# A minibinder for a Janthinobacterium PEP-CTERM protein

The target is a PEP-CTERM protein-sorting domain-containing protein from an unclassified Janthinobacterium. Its site consists mostly of strands, rich in small and polar residues, with adjoining loops.

Target sequence: MKLQSLILAAVLAVSAGGVYAADNKNVDITLAGSAPQWTAHFGADHVADNFVDTFTFAPASGNFLVNGGFTNVSVNRNQYIEFLSATLNGVALQLYATSSGGTTFSGAASIGDLATTAPLILTITGISRGIASYGGNFNIVAVPEPATYGMLLAGLGLIGYAVRRRRS

Starting binder, 79 residues: QYFFFHQIFNLFNLFSSKNYKLAEKLYGKYFSKEELKLIESLKLTQKEAFEFTAKLQKDFPDRVVSKEEFLKSVKEYLQ

Backbone model:
């Protein structure tokens, strides 16, 4: 009974100190700049674990064109990040990795000119090999609401359709 | 002046997305207009920007690169 209680307390202490506190980031990022153009910097440090990091970027509403990416900042063969996935509002980023002498030691991700809506949510899944970190930037531009573009395209389509019907 | 590799990667991403005014706003305190034009003249795709940055990481294992070493690498790429 006493020995089992000591083992349980040790297991709980490791669990409380390891998984929930250390490796999964859930961070709100404040944008730099002002309308219609902002930039954001984000990043994380990790210690030899699987991780799922989430970054939420202000502003809370609106339509945006977003580009950017991130790369690991660790160049040691034993201290690097293997990126498994990255999404911005569910849209996958292009992942990159390279190696030297058959060992992967550098990784990155990027996305070019994604039209999307706030909130802007980046999710990164990876594995840290040792103590490693990554950093990145997004460049964010406000755009007119999609309804405006949709009305323009619908109007052009209706004109084209009506012209065809008048001739037929 | 030293740069983290993600700052170098971001500069190339700004050029590839044609965000030249933002690149000058963020990096103009570190580089002259002539130096920024030189870096832009590489015309790197996002994949090439990653490959350039990864080579810098391999060549400079201290997590950062100096402005001098970065610009030397830019000039060597153009040759």

Every structure and verdict here comes from computation, and no affinity has been measured. Substitutions are made in the binder, and each design is compared with the template, the best design up to that point.

## Helices 1, 2 and 4 against the strands

What happens when histidine 6 to tyrosine is combined with phenylalanine 50 to isoleucine? The model makes this design far less likely to bind. In the template, His6 in helix 1 rests on the target's His41 and Gly135, while Phe50 in helix 4 covers its Tyr96, Ala97, Thr98 and Ser106 through Ala108. The new binder cannot be placed reliably, and either substitution could be responsible.

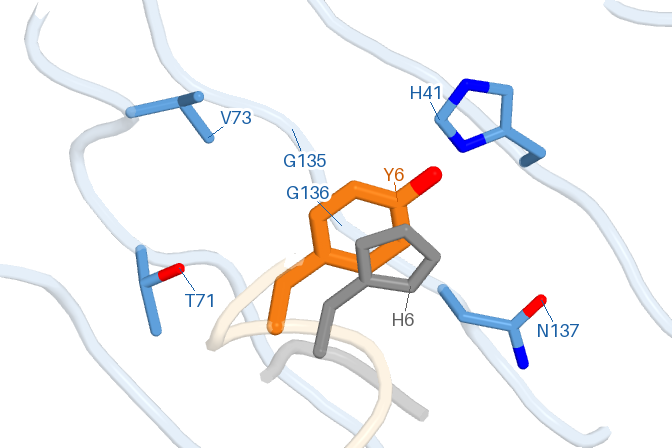
Histidine 6 to tyrosine near the target's His41, Gly135 and Asn137, with the old side chain gray, the new one orange and target residues blue. Dashes in these pictures mark polar contacts in a single prediction; the description keeps to bonds found in a majority of the models.

How does serine 16 to leucine fare alongside leucine 22 to glutamine? This design is more likely to bind, by the model, and becomes the template. Position 16, in helix 1, makes no lasting contact before or after. In helix 2, Leu22 touches the target's Gln37 and Asn139, whereas Gln22 touches only Gln37. An amide may suit that polar neighbor, and leucine may steady helix 1, but their effects cannot be separated.

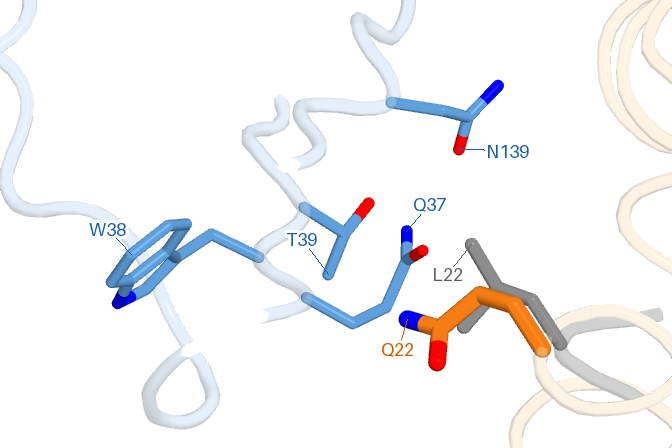
Leucine 22 to glutamine beside the target's Gln37, Thr39 and Asn139.

What comes of asparagine 13 to glutamine, tyrosine 27 to phenylalanine and serine 73 to threonine? Binding becomes far more likely in the model, and all three are carried forward. Gln13 in helix 1 keeps its predecessor's contact with the target's Gly68 and adds a backbone hydrogen bond with Asn67. Positions 27 and 73, in helices 2 and 5, have no steady contacts either way, and the binder's Gln46 loses its packing against the target's Ser110. The new bond is a plausible contributor, though unproven.

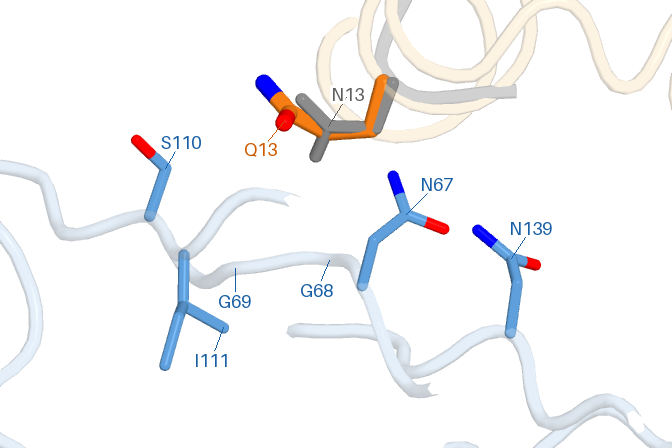
Asparagine 13 to glutamine near the target's Asn67, Gly68 and Gly69.

Does helix 1 accept glutamine 13 to arginine with leucine 14 to lysine? The pair is predicted to be far less likely to bind. The template's Gln13 meets the target's Asn67 and Gly68, and its Leu14 lies against Asn139. With the substitutions, no dependable arrangement emerges. Two adjacent positive charges may be hard to accommodate against this uncharged patch.

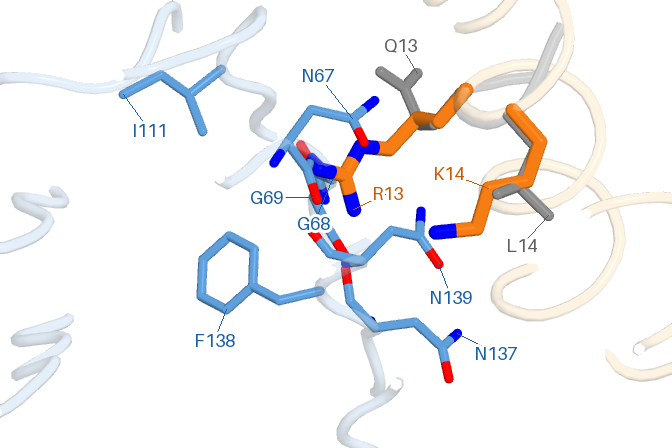
Glutamine 13 to arginine and leucine 14 to lysine, overlaid on the template's pose near the target's Asn67, Gly68 and Asn139.

## Helix 4 and the neighboring face of helix 1

What does glutamine 57 to phenylalanine do? By the model, it leaves the design far less likely to bind. Gln57 in helix 4 hydrogen-bonds to the target's Asn72 backbone and Ser106. The ring can make neither bond and leans on the target's Phe105. The binder shifts: its Phe5 gains the target's Thr71 and Phe105, while its Phe9 trades Gly69, Phe70 and Ala108 for Ala109. Ring packing apparently cannot replace the polar anchor.

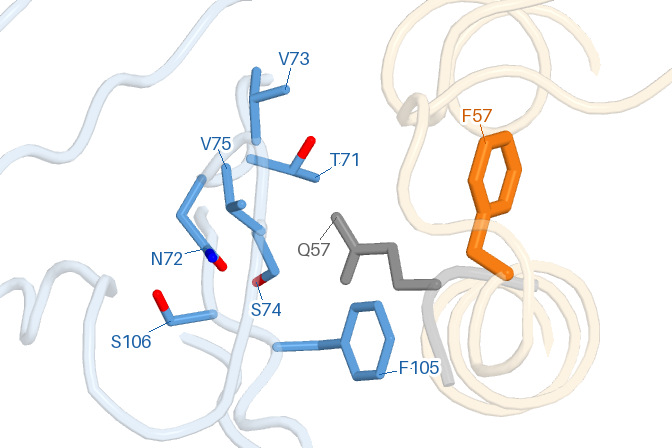
Glutamine 57 to phenylalanine among the target's Asn72, Phe105 and Ser106.

What follows from phenylalanine 5 to tyrosine, phenylalanine 9 to tyrosine and phenylalanine 50 to glycine? The modelled chance of binding falls sharply. The binder takes a different pose, losing Phe5's marginal contact with the target's Thr71 and the whole patch under Phe50. Phe9 lies across the target's Gly69, Phe70, Thr71, Ala108 and Ser110, but Tyr9 ends up at Gly90. Removing a ring and adding hydroxyls could each disturb the packing.

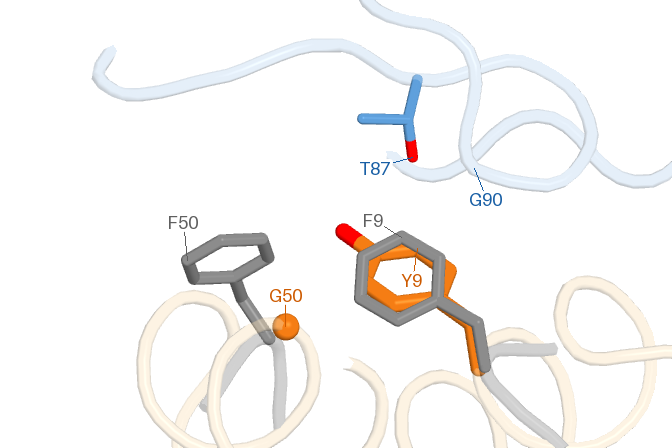
Phenylalanine 9 to tyrosine and phenylalanine 50 to glycine, with the old binder overlaid on the new pose near the target's Thr87 and Gly90.

And phenylalanine 50 to alanine alone? This design is also far less likely to bind, according to the model. Ala50 keeps none of the ring's contacts, and the binder settles differently. A methyl group is probably too small to cover the target's Tyr96 to Thr98 and Ser106 to Ala108. Losing the ring could therefore suffice to explain the preceding result, leaving the tyrosines unjudged.

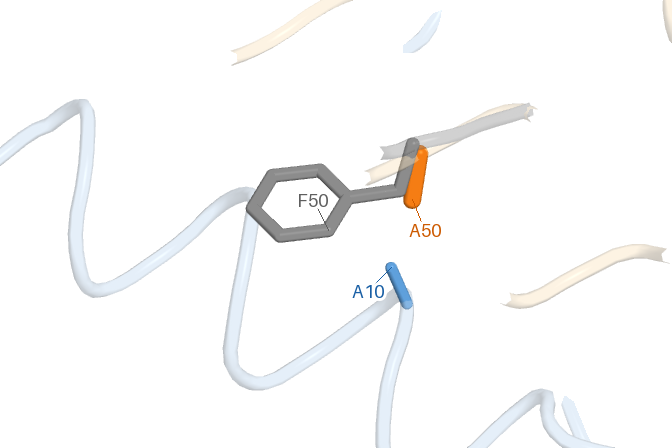
Phenylalanine 50 to alanine, with the old binder overlaid on the new pose near the target's Ala10.

## The binder's strand 2 and the rim of the site

What is the effect of valine 64 to serine, in strand 2? The model rates it more likely to bind, so it joins the template. Neither residue steadily touches the target. Elsewhere, the binder's Ser17 gains a hydrogen bond to the target's Asp113, its Phe9 exchanges Ala108 and Ser110 for Ala109, and its Gln46 gains Tyr96 while losing a hydrogen bond to Ser110. The effect seems indirect, and the contacts do not reveal its cause.

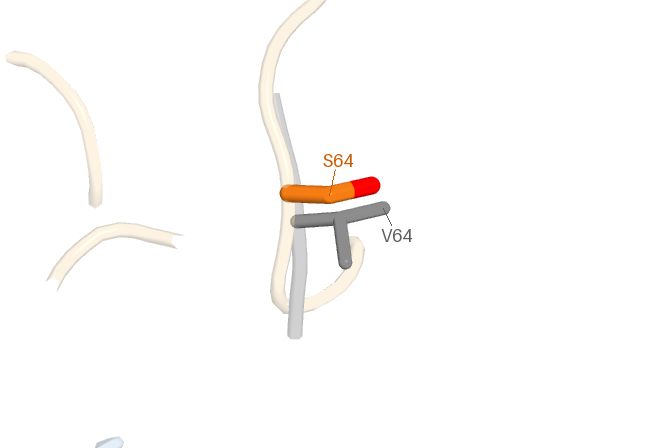
Valine 64 to serine, with no target residue close enough to draw.

How does glutamine 22 to arginine compare? It is predicted to be far less likely to bind. Arg22 touches the target's Asn139 in place of Gln37, and the binder's hydrogen bonds from Asn19 to Gln37 and Ser17 to Asp113 disappear. Its Phe9 and Gln46 regain the target's Ser110, and its Phe50 regains Ala108. The long, charged side chain may unsettle this rim.

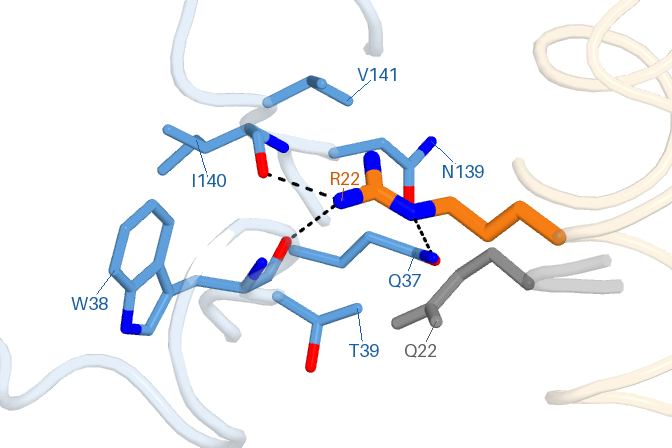
Glutamine 22 to arginine near the target's Gln37 and Asn139.

What about leucine 14 to lysine by itself? Binding is again far less likely in the model. Leu14 rests on the target's Asn139, whereas the lysine design finds no reliable placement. A compact nonpolar group seems to suit this spot better than a flexible charge. Lysine alone could thus account for the earlier pairing with Arg13.

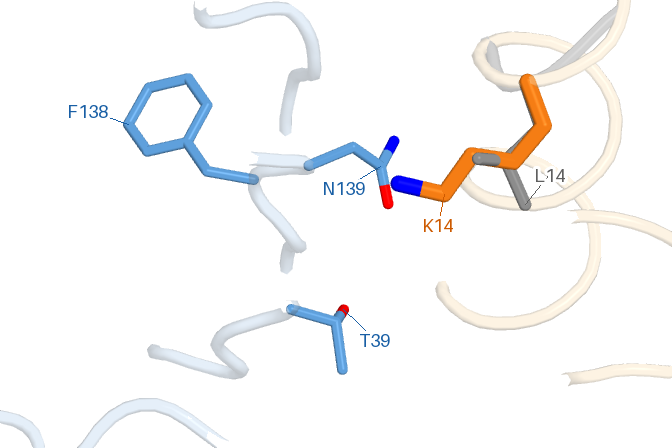
Leucine 14 to lysine, overlaid on the template's pose near the target's Thr39, Phe138 and Asn139.

Does glutamine 22 to lysine behave differently from arginine? It too is far less likely to bind, by the model. The template's Gln22 sits against the target's Gln37, but the lysine design has no trustworthy pose. Since leucine and glutamine both allow a defined complex, length or positive charge is the probable difficulty.

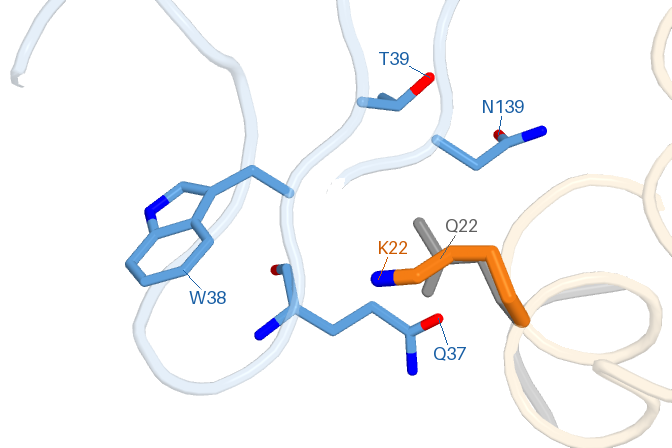
Glutamine 22 to lysine, overlaid on the template's pose beside the target's Gln37 and Asn139.

## Along helices 1 and 4 and the loop beyond

What results from asparagine 10 to methionine with lysine 58 to methionine? The predicted likelihood of binding drops steeply. In helix 1, Met10 still touches the target's Asn137 but cannot make Asn10's hydrogen bond to Asn139. In helix 4, Met58 retains the lysine's contacts with the target's Ser100 and Phe105. The pose shifts, perhaps because of the lost bond, though neither substitution is isolated.

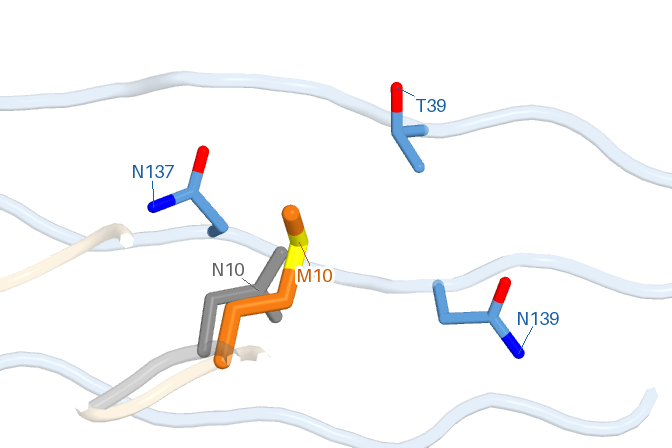
Asparagine 10 to methionine near the target's Asn137 and Asn139.

How do phenylalanine 5 to leucine and alanine 54 to methionine fare? Together they make modelled binding far less likely. Leu5 loses the ring's faint contact with the target's Thr71, and position 54 in helix 4 moves from the target's Phe105 to Thr98 and Ser106. As the binder shifts, its Phe9 loses the target's Ala109, its Gln46 trades Tyr96 and Ala109 for a bond to Ser110, and its Phe50 gains Ala108. Methionine may crowd the interface, but leucine could share the blame.

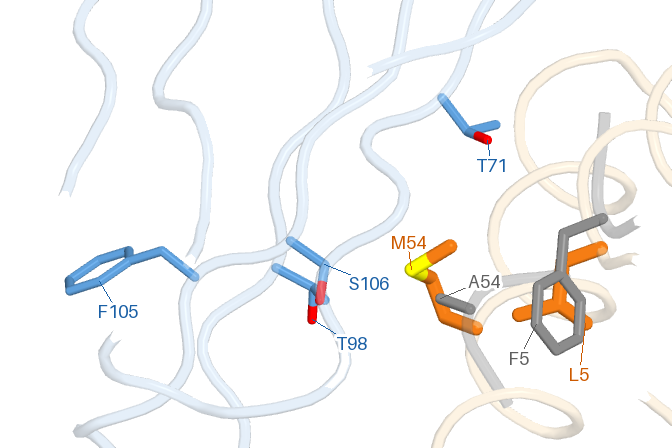
Alanine 54 to methionine and phenylalanine 5 to leucine near the target's Thr71, Thr98, Phe105 and Ser106.

What happens with leucine 14 to proline and arginine 63 to glutamine? The model finds this design far less likely to bind. Leu14 touches the target's Asn139, while Arg63, in a loop, rests on its Val73 and hydrogen-bonds to Ser133. No convincing complex is predicted after the substitutions. Proline may distort helix 1, and glutamine may lack arginine's reach.

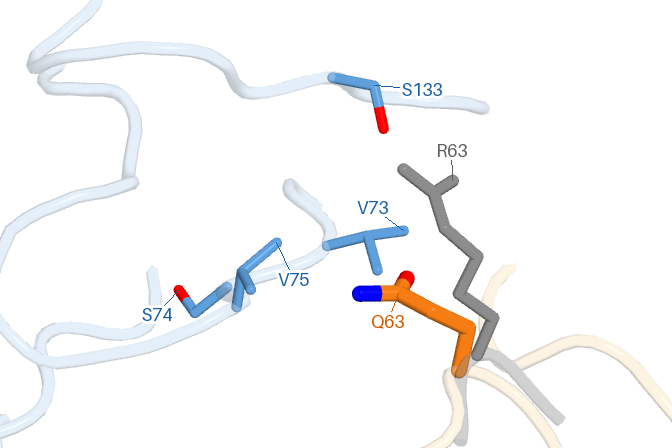
Arginine 63 to glutamine, overlaid on the template's pose near the target's Val73 and Ser133.

What does phenylalanine 50 to isoleucine do with glutamine 57 to asparagine? This combination is far less likely to bind, by the model. In this template, Phe50 spans the target's Tyr96 to Thr98 and Phe105 to Gly107, while Gln57 touches Phe105 and bonds to the backbone of Asn72 and Ser74. The binder adopts another pose, where neither replacement holds a contact. Isoleucine lacks a flat face and asparagine is one carbon shorter, so either could be the cause.

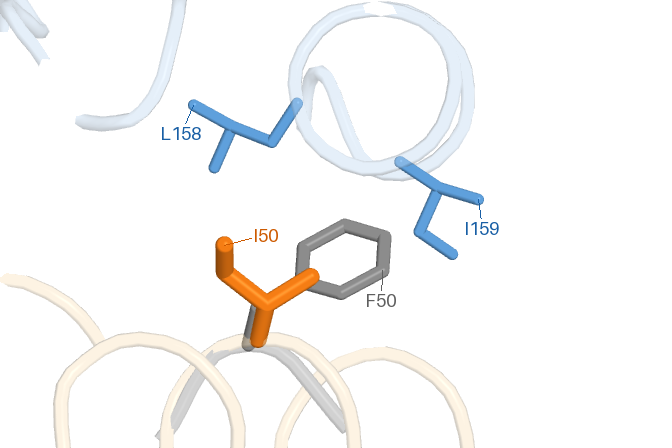
Phenylalanine 50 to isoleucine, with the old binder overlaid on the new pose near the target's Leu158 and Ile159.

## The interface as a whole

The best design carries Gln13, Leu16, Gln22, Phe27, Ser64 and Thr73. By the model, it is far more likely to bind than the starting binder, and its interface is confidently predicted.

Final sequence: QYFFFHQIFNLFQLFLSKNYKQAEKLFGKYFSKEELKLIESLKLTQKEAFEFTAKLQKDFPDRSVSKEEFLKTVKEYLQ

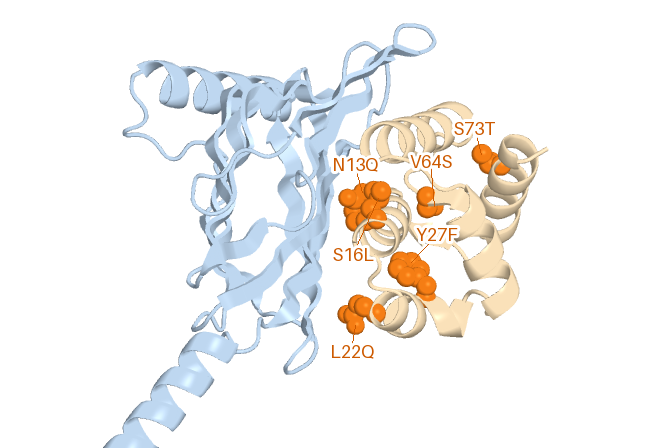
The final complex, with the target pale blue, the binder pale orange and the side chains that differ from the start as orange spheres.

The predictions favor a broad aromatic ring at binder position 50, over the target's Tyr96 to Thr98 and Phe105 to Gly107, and a glutamine at 57 that reaches the target's backbone around Asn72. They also favor leucine at 14 against the target's Asn139, a neutral residue at 22 beside its Gln37, and serine over valine at 64, away from the target.

Support for the binder's His6, Phe9, Asn10, Gln13, small Ala54 and Arg63 is less direct, since they change only in combinations. The substitutions to avoid, by these predictions, are those that shrink position 50, put a ring at 57, or bring lysine to 14 or a positive charge to 22.